Biochemist: The target is the ferric uptake regulation protein from Spirosomataceae: MVIKKEPTLYDQAREVLDSKIEEMGLRKTQERYRILEEIYKREDHFEIEDLFDSMLQQNFNVSKATVYNVVELLTEIGLVIRHNFGNKNAARYEKAFGRRQHSHIICTKCNKVVEFCDPRLLLIQNTVEKYSGITIKDHSLVFYGVCDNESCQKK

The starting design is a 67-residue minibinder: SRKLEIEATFTLRLRDGDEDFTVTVTEIIDVPKSNDPEAFDRALDRAFAALKRKMLARAAAERARRQ

This is the structural model for those sequences.
């Protein structure tokens, strides 16, 4: 008897990537799937440089340009989300699957990103859609502030 | 007091339209310096109320522009 485990978030994302690659007439390359897998192991936001460094440390030989191009492809097809959190540094990314709709709080001194989910946002969205004749297709909500934690000042 | 800057972007579509449009709003909310969680929660209430008002105003303006 074979007991089938529930698919992981990576398993689900891989099926989407398979489908989109075939639809777009692209070849399956190990680099795309390995980068996708590495992204889906992460629980938080990342920059391209951090992802690239991590893969080098694991002896996976890819160029930074390849990592960037694959991440942009994954973003285009909806497997990765890009954030620009109002700083002038590199964009930040995260996996798209398995994330509840959430908002972000950014410390402007240490750049720590805190995720939060507040039901008032959902209620506002529902009210606006119900009474205004609009559909909200997507949203990005970011709060900028400064941490109360004194350890933040050390950075 | 502390300041929270809110930046919100919504991608919207009028139900009778076939074109998306975006709305970006910003607010600055003063949060009392106290360590009172209720003060922070009230600041969030004000922030969400402001966001709702601006979204409704922008939707109404876009609808009027198309009429």
């Amino acid at each position: 008897m074979v007991i089938k485990k529930e698919p992981t978030l990576y398993d689900q994302a891989r099926e989407v990537l398979d489908s989109k690659i075939e639809e777009m007439g692209l070849r399956k390359t190990q680099e795309r799937y390995r980068i996708l897998e590495e992204i889906y192991k992460r629980e938080d936001h990342f920059e391209i440089e951090d992802l690239f460094d991590s893969m080098l440390q694991q002896n996976f030989n890819v160029s930074k340009a390849t990592v960037y191009n694959v991440v942009e492809l994954l973003t285009e097809i909806g497997l990765v989300i890009r954030h620009n959190f109002g700083n002038k540094n590199a964009a930040r990314y995260e996996k798209a699957f398995g994330r509840r709709q959430h908002s972000h709080i950014i410390c402007t001194k240490c750049n720590k990103v805190v995720e939060f989910c507040d039901p008032r946002l959902l209620l506002i969205q529902n009210t606006v859609e119900k009474y205004s004749g609009i559909t909200i297709k997507d949203h990005s909500l970011v709060f900028y502030g400064v941490c109360d934690n004194e350890s933040c000042q050390k950075k | 007091s502390r300041k929270l800057e809110i930046e919100a972007t919504f991608t919207l579509r009028l139900r009778d339209g076939d074109e998306d449009f975006t709305v970006t709003v910003t607010e600055i909310i003063d949060v009392p310096k106290s360590n009172d969680p209720e003060a922070f929660d009230r600041a969030l209430d004000r922030a969400f109320a402001a966001l709702k008002r601006k979204m409704l105003a922008r939707a109404a303006a876009e609808r009027a522009r198309r009429q």

Where do they meet?

Structural biologist: The binder's first strand pairs with the target strand running from Ile134 to Gly145, while its helix lies against target Arg120, Ile124 and Val128. All structures and binding effects here come from computation, not measurement.

Biochemist: With that design as the reference, what do Leu4Glu, Leu44Gln and Ala59Arg do?

Structural biologist: They are predicted to impair binding. Both binder leucines originally touch target Phe143, and Ala59 meets target Ile134. Polar replacements plausibly suit these hydrophobic partners poorly, but the candidate has no reliable modelled pose to confirm that.

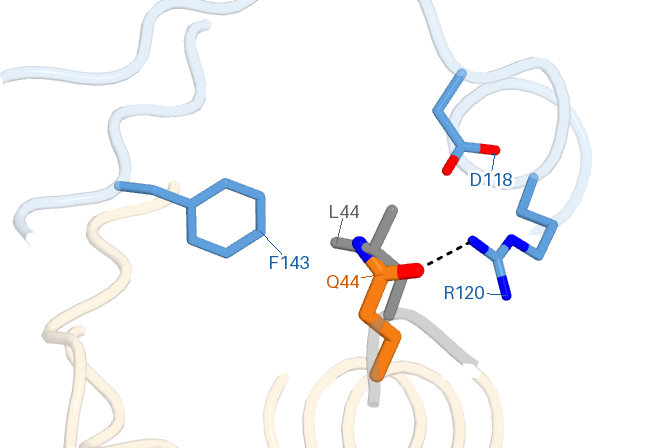
Leu44Gln, with the old side chain gray, the new one orange, and target Asp118, Arg120 and Phe143 blue. Throughout, dashed lines are the polar contacts of just the one model drawn; a bond that most other predictions lack is treated as absent in the text.

Biochemist: What about Thr11Asn and Arg13Trp, on the first strand?

Structural biologist: Predicted affinity rises, making this the reference. Binder Arg13 sits near the like-charged target Lys137, whereas tryptophan rests against that lysine, Asp138 and Phe97. Binder Asn11 hydrogen-bonds to target Ser140. The strand pairing also slides by two residues, so target Tyr144 bonds with binder Glu7 instead of Glu5. Reduced repulsion and the new register may both contribute.

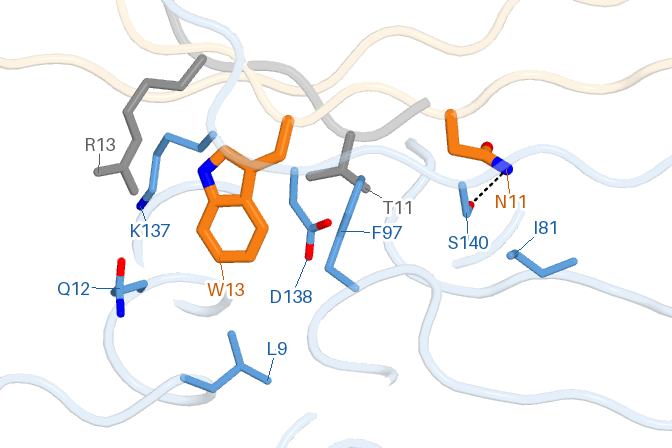
Arg13Trp and Thr11Asn near target Phe97, Lys137 and Ser140, with the old binder overlaid on the new pose.

Biochemist: And Leu12Tyr, Leu44Val and Phe48Tyr?

Structural biologist: That candidate underperforms in silico. On the binder helix, Val44 loses leucine's contact with target Phe143, though Tyr48 adds a hydrogen bond to target Asp118. Binder Tyr12 settles against target Ile134 and Ile136, and the strand slips back to its original register, which may outweigh the gains.

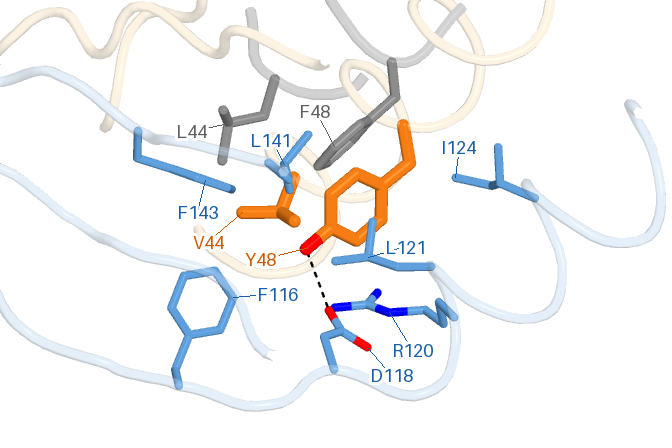
Phe48Tyr and Leu44Val beside target Asp118, Arg120 and Phe143.

Biochemist: How do Ile6Phe, Asn11Thr and Thr22Ala fare?

Structural biologist: They are predicted to improve binding, and all carry forward. Where binder Ile6 touches target Phe143, the broader phenylalanine also reaches Ile105, Tyr144 and Gly145. Binder Thr11 keeps the backbone bond to target Ser140, while positions 11 and 22 both release target Phe97. The ring's wider coverage is a plausible cause, though not isolated.

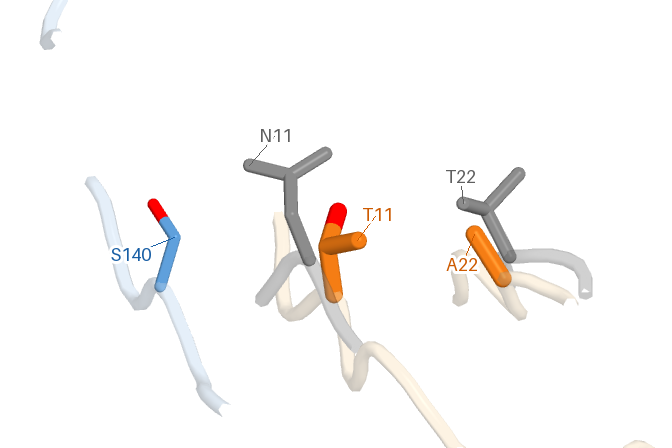
Asn11Thr and Thr22Ala with target Ser140, the old binder superposed on the new pose.

Biochemist: What happens with Phe48Met and Leu56Ile in the helix?

Structural biologist: Predicted affinity is about unchanged, so the reference stays. Methionine retains target Asp118, Arg120 and Leu141 but loses Leu121 and Ile124. Isoleucine keeps target Val128 and trades Tyr131 for Thr127. These hydrophobic exchanges seem tolerated together.

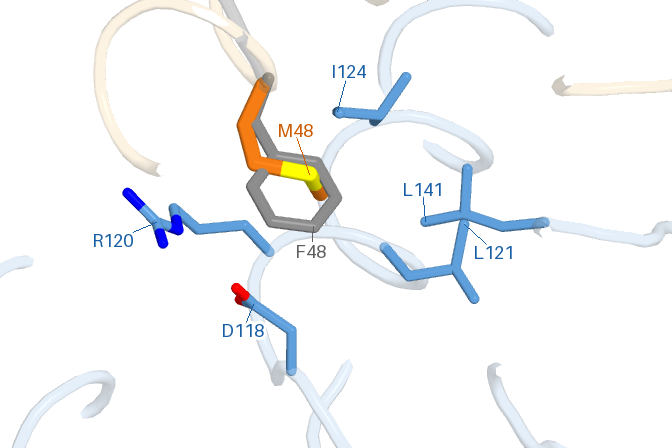
Phe48Met among target Asp118, Arg120 and Leu141, with the old binder overlaid on the new pose.

Biochemist: And Thr11Leu, Asp16Phe and Lys52Val?

Structural biologist: Predicted affinity falls sharply. Binder Leu11 gains target Ile81 and Phe97, Phe16 keeps target Ile134, and Val52 loses target Thr127. Nearby, binder Leu12 leaves target Val128, and Trp13 leaves target His139 and Ser140. The strand may sit less well, but the contacts hardly explain so large a drop.

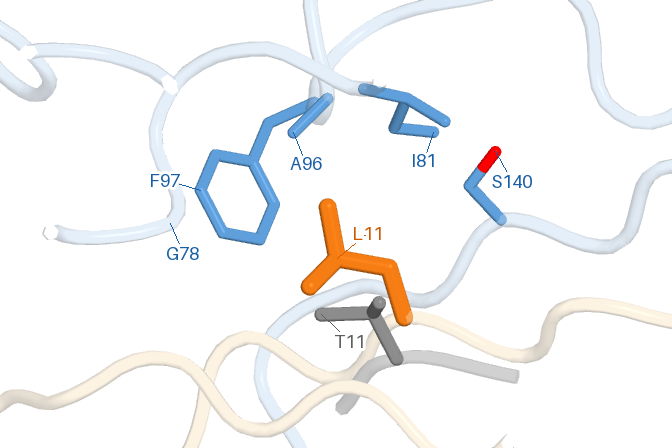
Thr11Leu near target Ile81, Phe97 and Ser140, the old binder superposed on the new pose.

Biochemist: What of Asp45Ser with Ala59Val?

Structural biologist: This candidate outperforms the reference in silico and replaces it. Binder position 45 exchanges a salt bridge to target Arg120 for a hydrogen bond. Further along the helix, alanine only grazes target Ile134, while valine also brushes Val128 and Ser132. Extra hydrophobic bulk might help, though such light contacts are weak evidence.

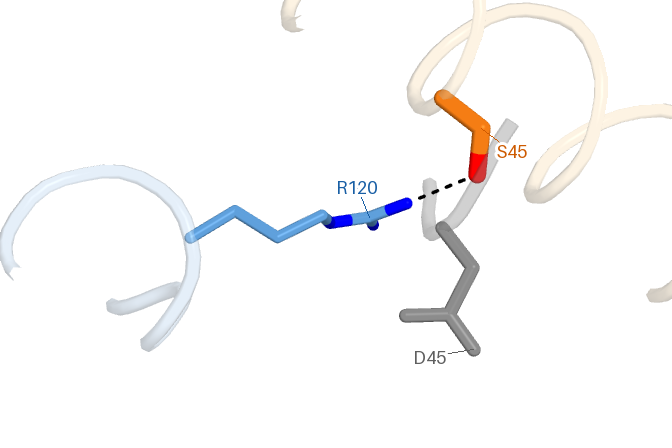
Asp45Ser beside target Arg120.

Biochemist: How about Leu12Lys and Leu56Ile?

Structural biologist: They are predicted to impair binding severely, and no dependable pose emerges. In the reference, binder Leu12 nestles among target Val128, Ile136 and His139, and Leu56 meets target Thr127, Val128 and Tyr131. Since Leu56Ile also appears in a neutral candidate, burying lysine's charge is the likelier problem.

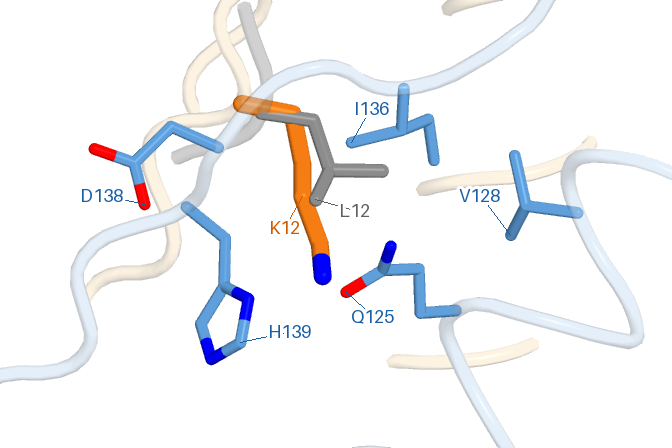
Leu12Lys among target Val128, Ile136 and His139.

Biochemist: And Thr11Asp, Arg15Lys and Leu44Glu?

Structural biologist: Predicted affinity decreases. Both strand replacements preserve their backbone bonds. Binder Glu44, however, gives up leucine's contact with target Phe143 and forms a salt bridge to Arg120, close to the target's negative Asp118. That bridge may not repay the repulsion and lost packing.

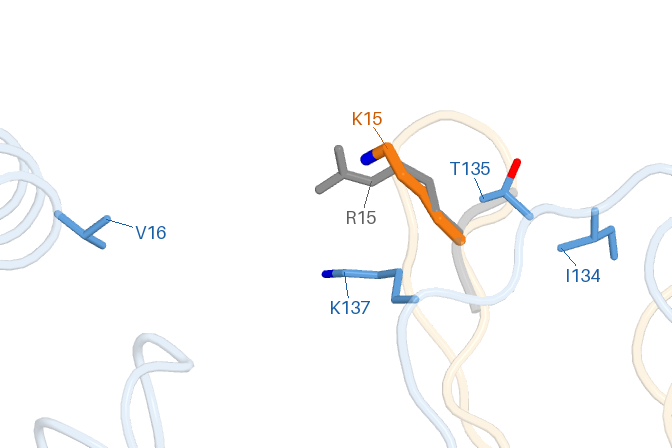
Arg15Lys near target Ile134, Thr135 and Lys137.

Biochemist: What do Glu7Ala, Leu14Ala and Ser45Ala do?

Structural biologist: The candidate underperforms in silico. Binder Ala7 keeps its backbone bond to target Tyr144. Binder Ala14 still meets target Ile134 and Ile136, but offers less hydrophobic surface, and Ala45 lacks serine's hydrogen bond to target Arg120. Either loss could matter.

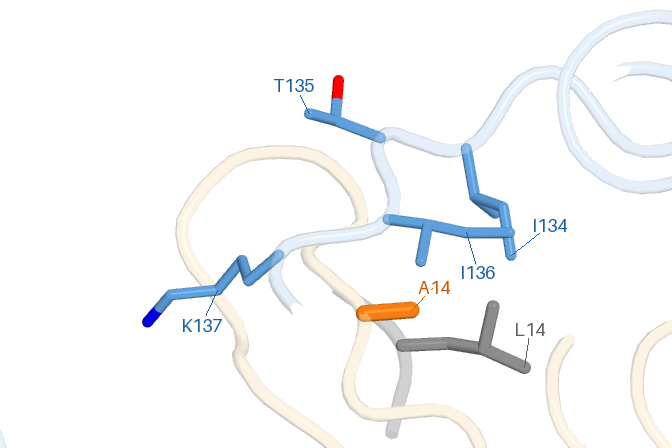
Leu14Ala beside target Ile134 and Ile136.

Biochemist: And Phe40His, Ala47Val and Phe48Leu, along the helix?

Structural biologist: Predicted affinity increases, and this becomes the reference. Binder Val47 reaches target Phe143, where alanine has no stable contact. Binder Leu48 covers less than phenylalanine but keeps target Arg120 and Ile124, and position 40 makes no lasting contact either way. Fuller packing around target Phe143 may explain the gain.

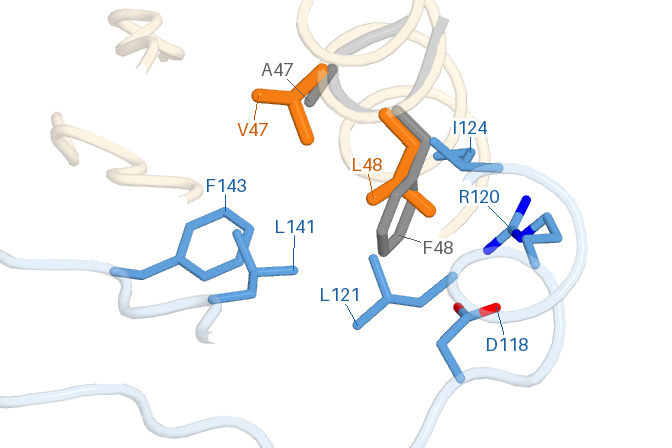
Phe48Leu and Ala47Val with target Arg120, Ile124 and Phe143.

Biochemist: What follows from Trp13Arg and Lys52Glu?

Structural biologist: Predicted affinity falls steeply. Arginine again lies near target Lys137, and the strand returns to its starting register. Binder Phe6 loses target Ile105 and Tyr144, while Glu52 loses target Thr127. This mirrors the earlier shift, suggesting that tryptophan helps favor the newer register.

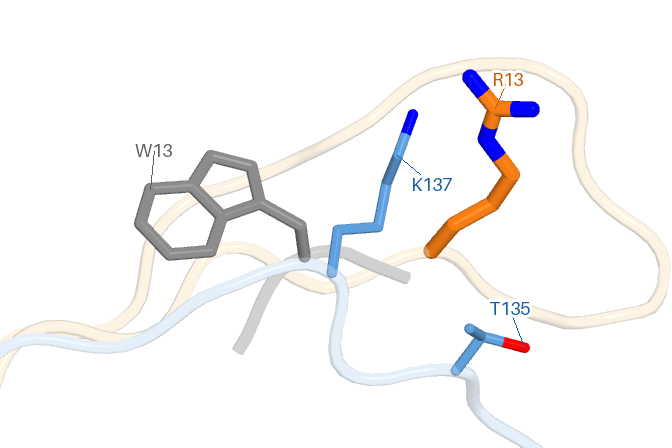
Trp13Arg near target Thr135 and Lys137, with the old binder overlaid on the new pose.

Biochemist: How about Lys33Met, Ser45Pro and Leu48His?

Structural biologist: That candidate underperforms by a wide margin in silico. In the binder's loop, Met33 swaps a faint contact with target Asp148 for Ile105 and Cys147. Binder His48 adds a hydrogen bond to target Asp118, and Pro45, like serine, skims target Arg120. The contacts don't explain the loss, but proline may strain the helix, and histidine may be too polar beside target Ile124.

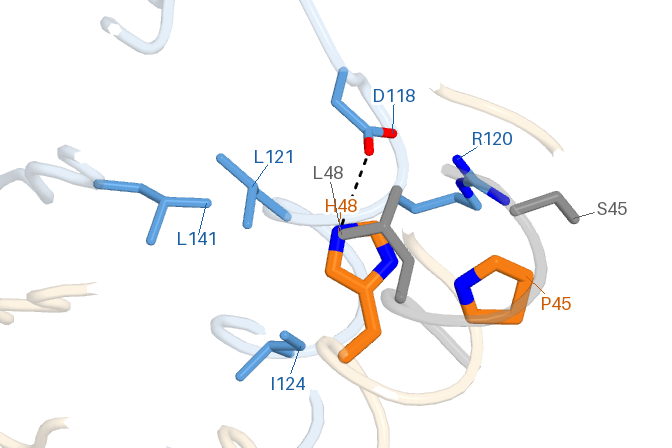
Leu48His and Ser45Pro beside target Asp118, Arg120 and Ile124.

Biochemist: And Thr11His with Leu48Arg?

Structural biologist: They are predicted to impair binding greatly. Unlike leucine, binder Arg48 forms a salt bridge with target Asp118, but it also brings positive charge beside target Arg120. Binder His11 reaches target Ile81 and Phe97 while Trp13 loses target His139 and Ser140, as with Thr11Leu. Repulsion and crowding could both contribute.

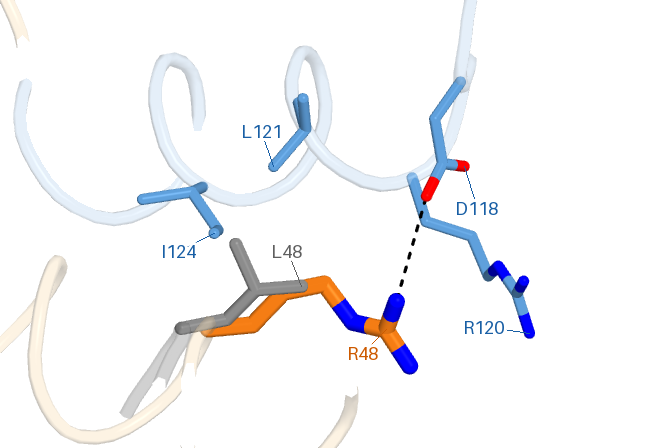
Leu48Arg near target Asp118 and Arg120, the old binder superposed on the new pose.

Biochemist: What about Phe6Lys, Glu7Met and Arg15Asn?

Structural biologist: Predicted affinity decreases. Binder Lys6 retains target Gly145 but loses Ile105, Phe143 and Tyr144. Binder Met7 adds packing against target Tyr144, and Asn15 removes a like charge near target Lys137, yet these apparently cannot offset the missing ring.

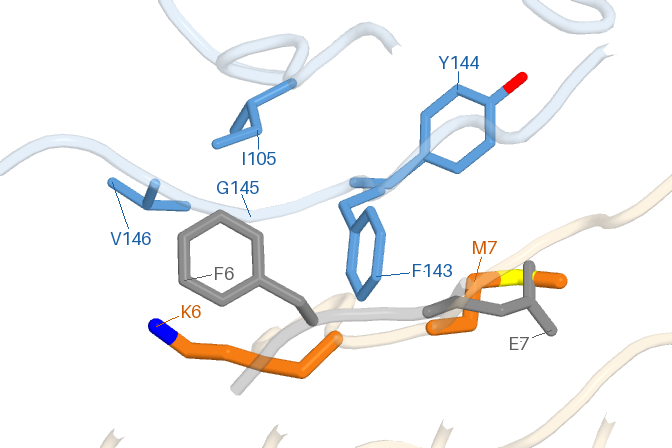
Phe6Lys and Glu7Met with target Ile105, Phe143, Tyr144 and Gly145.

Biochemist: And Asp16Asn, Phe21Ala and Leu48Lys?

Structural biologist: Predicted affinity falls a long way. Binder positions 16 and 21 both let go of target Ile134. Binder Lys48, like arginine, pairs with target Asp118 while approaching Arg120. Uncovering the isoleucine and putting a charge in leucine's place are both plausible costs.

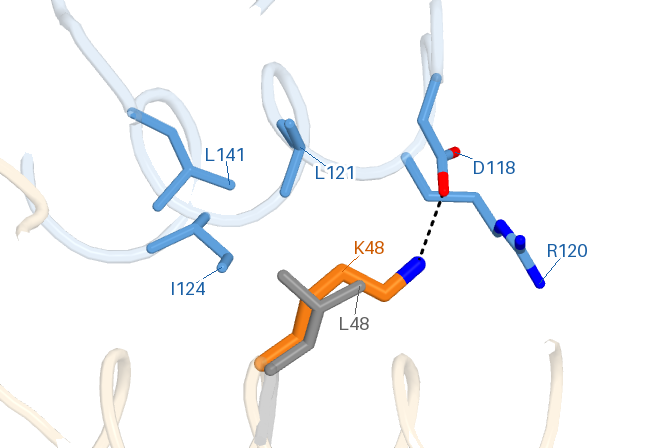
Leu48Lys among target Asp118, Arg120, Leu121 and Ile124.

Biochemist: Which design comes out best overall?

Structural biologist: The one carrying Ile6Phe, Arg13Trp, Thr22Ala, Phe40His, Asp45Ser, Ala47Val, Phe48Leu and Ala59Val, which far outperforms the start in silico: SRKLEFEATFTLWLRDGDEDFAVTVTEIIDVPKSNDPEAHDRALSRVLAALKRKMLARVAAERARRQ

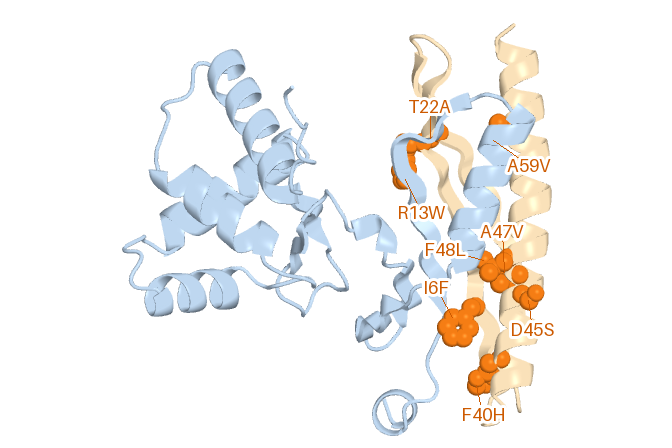
The final complex, with the target pale blue, the binder pale orange and side chains that differ from the start as orange spheres.

Biochemist: So what does this target want from a binder?

Structural biologist: The replacements come in groups, so individual preferences are inferences. The predictions favor a binder strand paired along target Thr135 to Tyr144 in the shifted register. That strand carries an aromatic ring at 6, a small polar residue at 11, tryptophan at 13, and leucines at 12 and 14 against target Ile136.

They also favor hydrophobic cover: binder Leu44 and Val47 on target Phe143, binder Leu48 on target Ile124, binder Leu56 and Val59 on target Val128, and binder Phe21 on target Ile134. Binder Lys52 reaches target Thr127, while binder Asp20 and Asp41 form salt bridges to target Lys137 and Arg120, respectively.

They disfavor charge at binder positions 6, 12, 44 and 48, bulk at 11, arginine at 13 and proline within the helix. Around target Asp118 and Arg120, every candidate that trades a hydrophobic side chain for a new hydrogen bond or salt bridge has lower predicted affinity.